Q: The target is a bacterial PAAR domain-containing protein.

Target sequence: MQQYTNEITPEIRESSSQEHYDEDFLASCDSKTREELEDFNKQVSRPLASIFRFAVVGSITRNGGVIRNASAGSPTGGYKMARVGDRVVYADGSEATIISGAGVARLMQGASAALVGSMLDNGEEIISTPQSSGRLVFREGDTFPKGFLTMPGSKH

Starting minibinder: NIKELLKKLKKAADKFKKKMEEFVANNADFEGDPDVKYTFEFAKKILKRLEKLIKKLEKDSDDKKLFKRAKILVAIIQHLLNLLFQ

Co-folded model of the target and the binder:
């Protein structure tokens, strides 16, 4: 089973630079509409700064823990998404709980979605996921949303 | 048929408004996803422009230039909604 990380590959960089409206469509627009569409294309084509793929059933931690169950997961890429509160299972039968996630960027029944980069209560990190398409994309100039990869009780 | 074109524009605007309300209801925290937030706000802006054009066409339904502009805005909103609903 292939595993994907948060690495920005050439394929992701190319697919994230798409223009949504071709020159013929833009030429058919009045000048105000054309300017707004050009601004939209510019905004959604800004250089990638980071990506975070959703953790799912089959995602792996650094020391070989695996997400075996997703309690309320919506599907992404054919897999059920995990969330904060879901368990990771190790080969020795021990378990750990996912404790950080996407925050308000993606909520699933009141708990934030788990990501590649989410932390567990045993100090481990989810490092890979078996699905490639479900991800959050942050571009230059974006800020992380409320609660993003924040450990419980880390308020100021 | 100008009357029929205006009716179709009004129907499209109502449909888009309902789709955007549906999106908010099912994605209450979309503001945390920058691409989704920006796309939604852009669709909202274009829908408001479409609604203003429809009001102008209700008063002066012979303006073929405004009908062309309105059709273009319908195409843009439909595309933006397709992006939001994947």
């Amino acid at each position: 089973m292939q595993q994907y990380t948060n690495e920005i590959t050439p394929e992701i960089r190319e697919s994230s630079s798409q223009e949504h409206y071709d020159e013929d469509f833009l030429a058919s627009c009045d000048s105000k509409t054309r300017e707004e569409l050009e601004d939209f294309n510019k905004q959604v084509s800004r250089p990638l700064a980071s990506i975070f793929r959703f953790a799912v059933v089959g995602s792996i931690t650094r020391n070989g823990g695996v997400i075996r169950n997703a309690s309320a997961g919506s599907p992404t890429g054919g897999y059920k998404m995990a969330r904060v509160g879901d368990r990771v299972v190790y080969a020795d039968g021990s378990e750990a709980t996912i404790i950080s996630g996407a925050g308000v960027a993606r909520l699933m029944q009141g708990a934030s979605a788990a990501l590649v980069g989410s932390m567990l209560d045993n100090g481990e990190e989810i490092i890979s996921t078996p699905q490639s398409s479900g991800r959050l994309v942050f571009r230059e100039g974006d800020t992380f949303p409320k609660g993003f990869l924040t450990m419980p009780g880390s308020k100021h | 048929n100008i009357k029929e074109l205006l009716k179709k524009l009004k129907k499209a605007a109502d449909k888009f408004k309902k789709k955007m309300e549906e999106f908010v209801a099912n994605n209450a925290d979309f503001e945390g996803d920058p691409d989704v937030k920006y796309t939604f706000e852009f669709a909202k802006k274009i829908l408001k422009r479409l609604e203003k054009l429809i009001k102008k066409l209700e008063k002066d339904s012979d303006d073929k230039k405004l009908f062309k502009r309105a059709k273009i805005l319908v195409a843009i909103i439909q595309h933006l909604l397709n992006l939001l609903f994947q």

A: All structures and outcomes here are computed predictions, untested by experiment.

Q: What do the binder substitutions D35R and H79R do? D35 forms a salt bridge with target R139, while H79 hydrogen-bonds to target H20 and rests against Y21.

A: The modelled interaction gets weaker, so the starting design remains the current lead. R79 still contacts both target residues, but R35 only grazes target V137. Losing the salt bridge through charge reversal is the likelier cause.

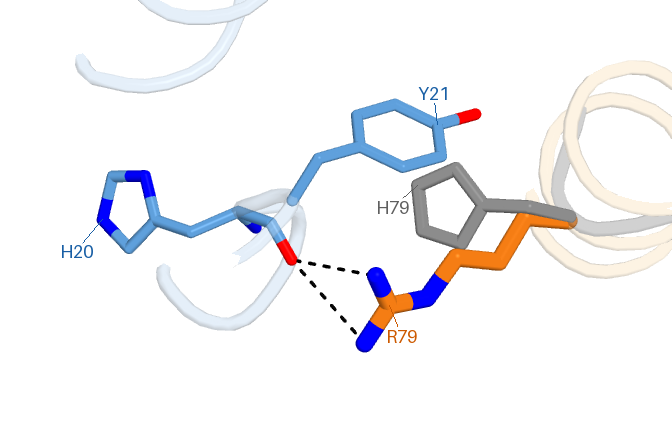
H79R beside target H20 and Y21, with the old side chain gray, the new one orange and target residues blue. Only one of the repeated predictions is pictured each time, with dashes for its possible hydrogen bonds; a bond that most other predictions lack is treated as absent in the text.

Q: What about I72A and L80M? In the binder's third helix, I72 touches target C29 and L80 touches target F40.

A: The design is about as likely to bind, by the model, and neither is kept. A72 meets target F25 instead, and M80 stays on F40, so one hydrophobic contact may simply replace another.

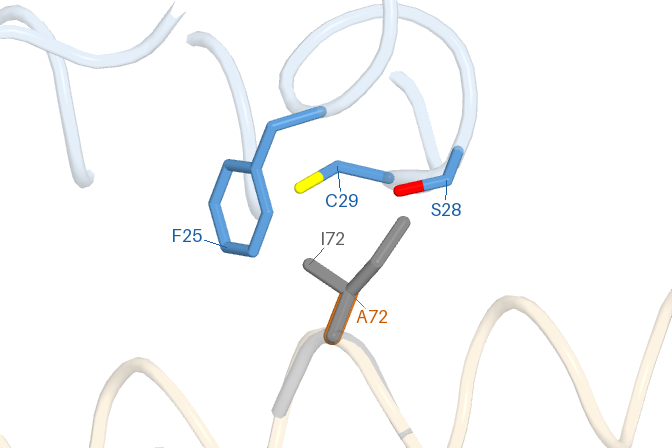
I72A near target F25, S28 and C29.

Q: Next come R69N and L73E, where the old side chains only brush target D30 and T33, respectively.

A: The modelled interaction holds steady, and the current lead stays. Neither new residue makes a lasting target contact, and there was probably little to lose.

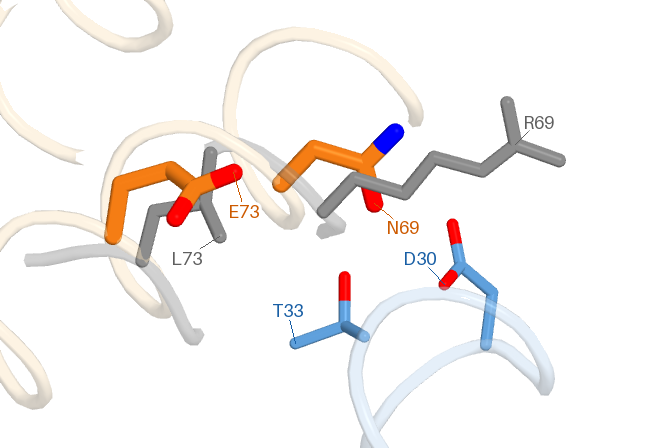
R69N and L73E with target D30 and T33.

Q: And Y38L with F42L, in the second helix? Y38 lies against target F40 and Q43, and F42 against target E36, L37 and F40.

A: By the model, this design is more likely to bind, and it becomes the current lead. L38 keeps Q43 and L42 keeps F40, while the backbone of binder G32 gains a hydrogen bond to target V104. Smaller side chains may let the binder settle differently, though neither substitution can be credited alone.

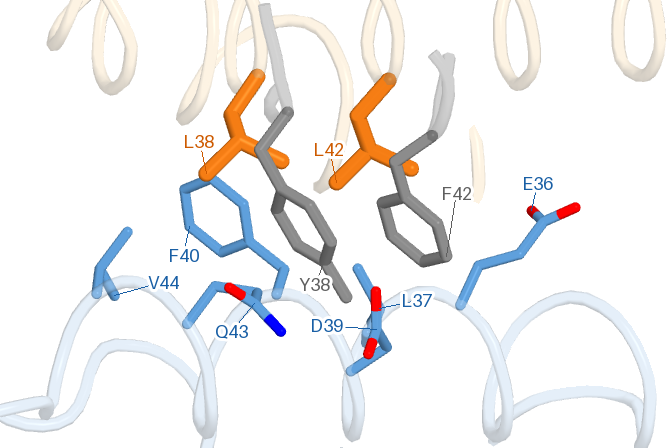
F42L and Y38L facing target E36, L37, D39, F40, Q43 and V44.

Q: What follows from L73T and H79M? L73 now sits against target T33, and H79 still bonds to target H20 and touches Y21.

A: The modelled interaction weakens, and both are dropped. T73 loses its contact, M79 retains only Y21, and the backbone bond to target V104 disappears. Methionine cannot replace histidine's hydrogen bond, which may be part of the cost.

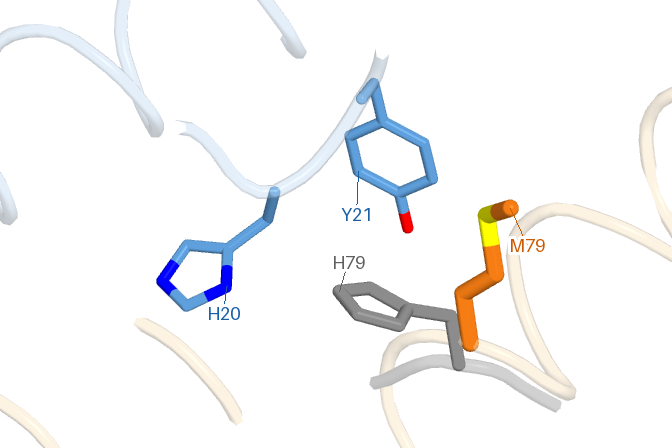
H79M beside target H20 and Y21.

Q: How about D29P and L42K? D29, in a binder loop, touches target L107, and L42 leans on target F40.

A: There is no real change in the modelled interaction, so neither is adopted. P29 keeps L107. K42 stays against F40 and forms salt bridges with target E36 and D39, but binder R49 loses its own bridge to E36, perhaps cancelling the gain.

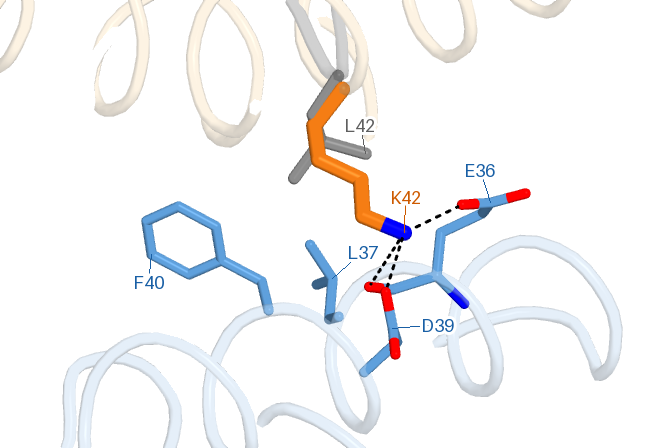
L42K among target E36, L37, D39 and F40.

Q: The next step pairs D33Q with K45R. The loop residue D33 has a salt bridge to target R106 and touches L136, while K45 hardly reaches target E36.

A: The modelled interaction gets stronger, making this the current lead. Q33 gives up the salt bridge but keeps L136 and hydrogen-bonds to the backbone of target A105. R45 bridges to E36. Glutamine's amide can donate to a backbone carbonyl and arginine reaches farther than lysine, so either could help.

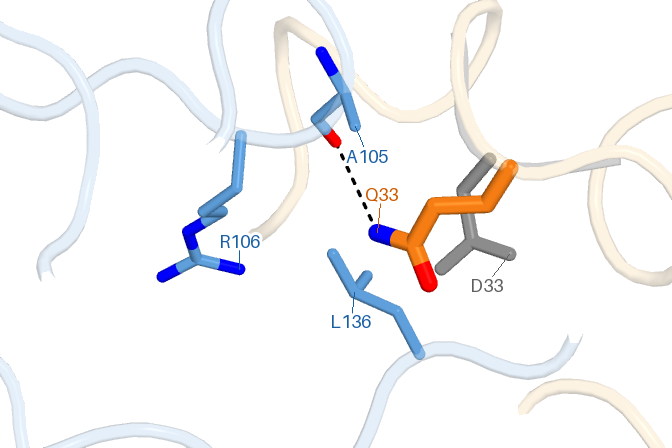
D33Q with target A105, R106 and L136.

Q: What happens with Q33I and I72L? Q33 has that backbone bond and touches target L136, and I72 now rests on target S28.

A: The design is less likely to bind, by the model, so the current lead stands. I33 nestles against target A105, L136 and F138, and L72 adds target F25. The extra packing apparently fails to repay the lost hydrogen bond.

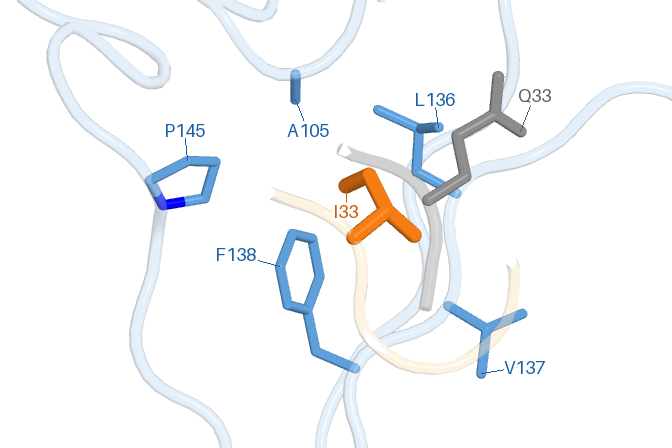
Q33I amid target A105, L136, V137, F138 and P145.

Q: And Q33M with I46V? Q33 has the same partners, and I46 lightly touches target T33 and E36.

A: The modelled interaction gets much weaker, and both are discarded. M33 lies against target A105 and L136 without the hydrogen bond, and V46 only skims E36. This again suggests that position 33 needs its polar group, though the contacts do not explain so large a drop.

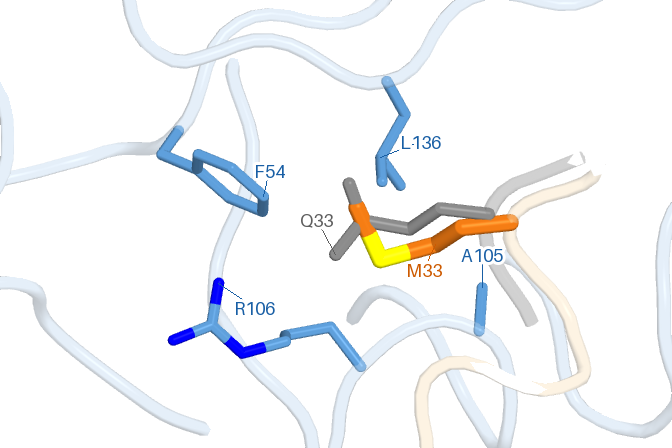
Q33M near target F54, A105, R106 and L136.

Q: What about D29V and L80W, replacing residues that touch target L107 and F40, respectively?

A: By the model, binding becomes less likely, and neither is retained. V29 adds target V104, and W80 spreads across target H20, Y21, L37 and F40. However, binder L83 loses H20 and F40, so the bulky ring may be displacing its neighbour.

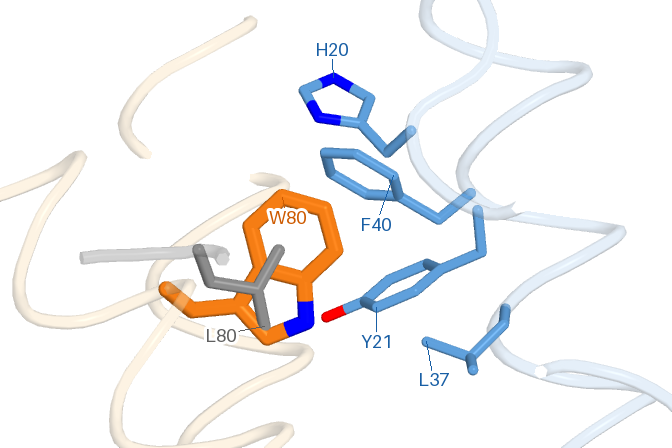
L80W against target H20, Y21, L37 and F40.

Q: Now consider D29W, G32Y and L80Q. D29 touches target L107, G32 is just within reach of target V104, A105, F138 and P145, and L80 sits on target F40.

A: Together they strengthen the modelled interaction, and this becomes the current lead. W29 lies against target R106, and Y32 against V104, A105 and P145. Q80 keeps F40 and adds a hydrogen bond to target Y21. The rings plausibly cover surface that the small loop residues left open, but each substitution's share is unknown.

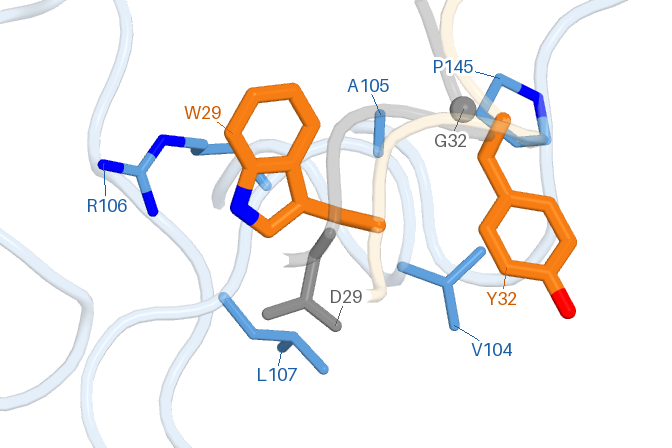
D29W and G32Y with target V104, A105, R106, L107 and P145.

Q: What do L42K, R49K and Q80N do? L42 touches target L37 and F40. R49 lies by target K32, hydrogen-bonds to T33 and bridges to E36. Q80 bonds to target Y21 and touches F40.

A: A weaker modelled interaction results, leaving the current lead in place. K42 keeps F40 and pairs with target E19, but K49 merely touches E36, and N80 only brushes E19. Since L42K was tolerated earlier, the polar bonds lost at 49 and 80 are the likelier cause.

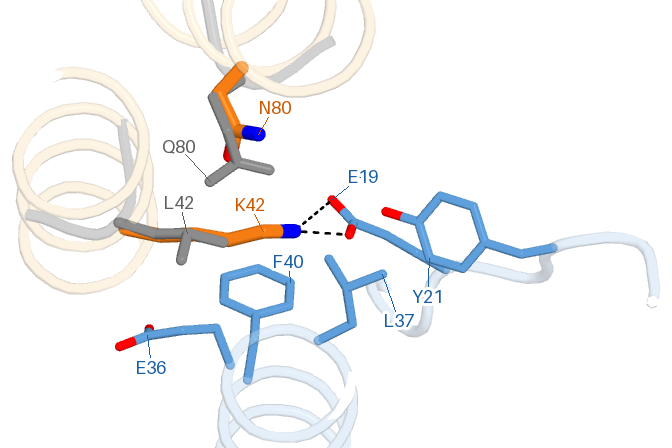
L42K and Q80N with target E19, Y21, E36, L37 and F40.

Q: And L38A, L42F and R69K? L38 contacts target F40 and Q43, L42 contacts target L37 and F40, and R69 grazes target D30.

A: The model finds binding about equally likely, so none is carried forward. A38 has little contact left, while F42 adds target E36 and K69 forms a salt bridge with D30. Those gains may offset the lost packing.

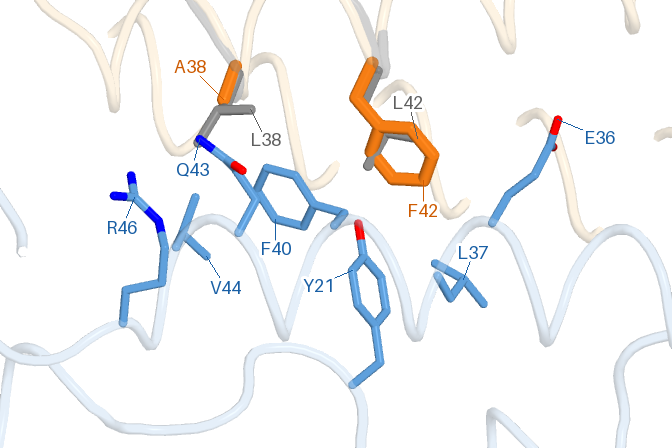
L42F and L38A near target Y21, E36, L37, F40, Q43, V44 and R46.

Q: What of R69D and I76V? R69 is still at the fringe of target D30, and I76 sits among target Y21, F25 and L37.

A: The modelled interaction is essentially unchanged, as is the current lead. V76 keeps the same partners, so a smaller hydrophobic residue seems adequate. D69 puts a like charge near D30 without evident cost, suggesting that this position matters little.

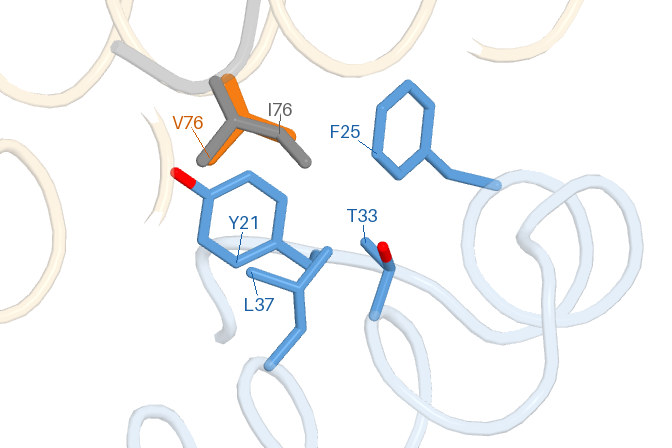
I76V among target Y21, F25, T33 and L37.

Q: How do I46M and H79K fare? I46 skims target T33 and E36, while H79 bonds to target H20 and touches Y21.

A: By the model, the design is no more or less likely to bind, and neither is kept. M46 settles against E36. K79 touches H20 and Y21 and hydrogen-bonds to the H20 backbone, which may compensate for histidine's bond.

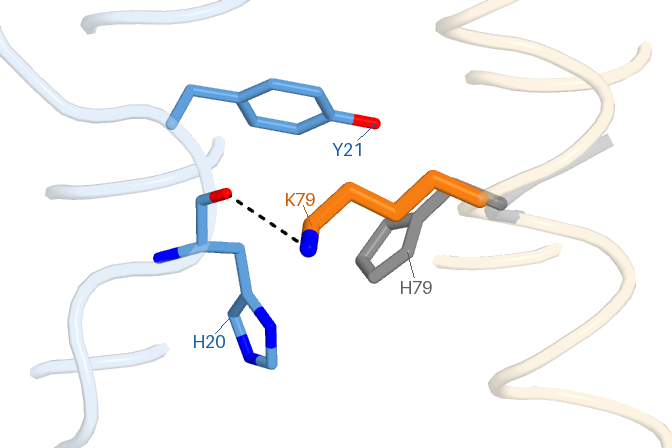
H79K beside target H20 and Y21.

Q: Which design comes out best overall?

A: The one carrying D29W, G32Y, D33Q, Y38L, F42L, K45R and L80Q. By the model, it is far more likely to bind than the starting design, and its interface is predicted with confidence.

Final sequence: NIKELLKKLKKAADKFKKKMEEFVANNAWFEYQPDVKLTFELAKRILKRLEKLIKKLEKDSDDKKLFKRAKILVAIIQHQLNLLFQ

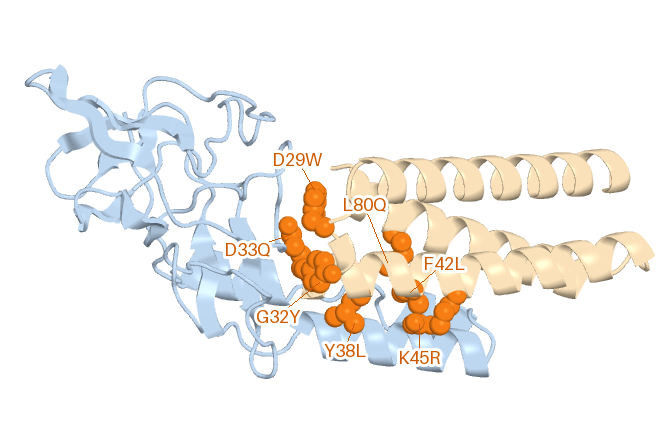
The final complex, with the target pale blue, the binder pale orange and side chains that differ from the start as orange spheres.

Q: What does this target want from a binder?

A: The predictions favor hydrophobic side chains of moderate size over target Y21, F25, L37 and F40, supplied by binder L38, L42, I72 and I76. In the binder loop, they favor aromatics at 29 and 32, against target V104 to R106 and P145, and glutamine at 33 to bond with the A105 backbone.

Polar partners complete the predicted interface: binder D35 for target R139, arginines at 45 and 49 for target E36, histidine or lysine at 79 for target H20, and glutamine at 80 for target Y21. Position 69 appears tolerant.

The predictions argue against hydrophobic residues at 33, charge reversal at 35, methionine at 79, lysine at 49, and tryptophan or asparagine at 80. Because the substitutions come in groups, these individual preferences remain inferences.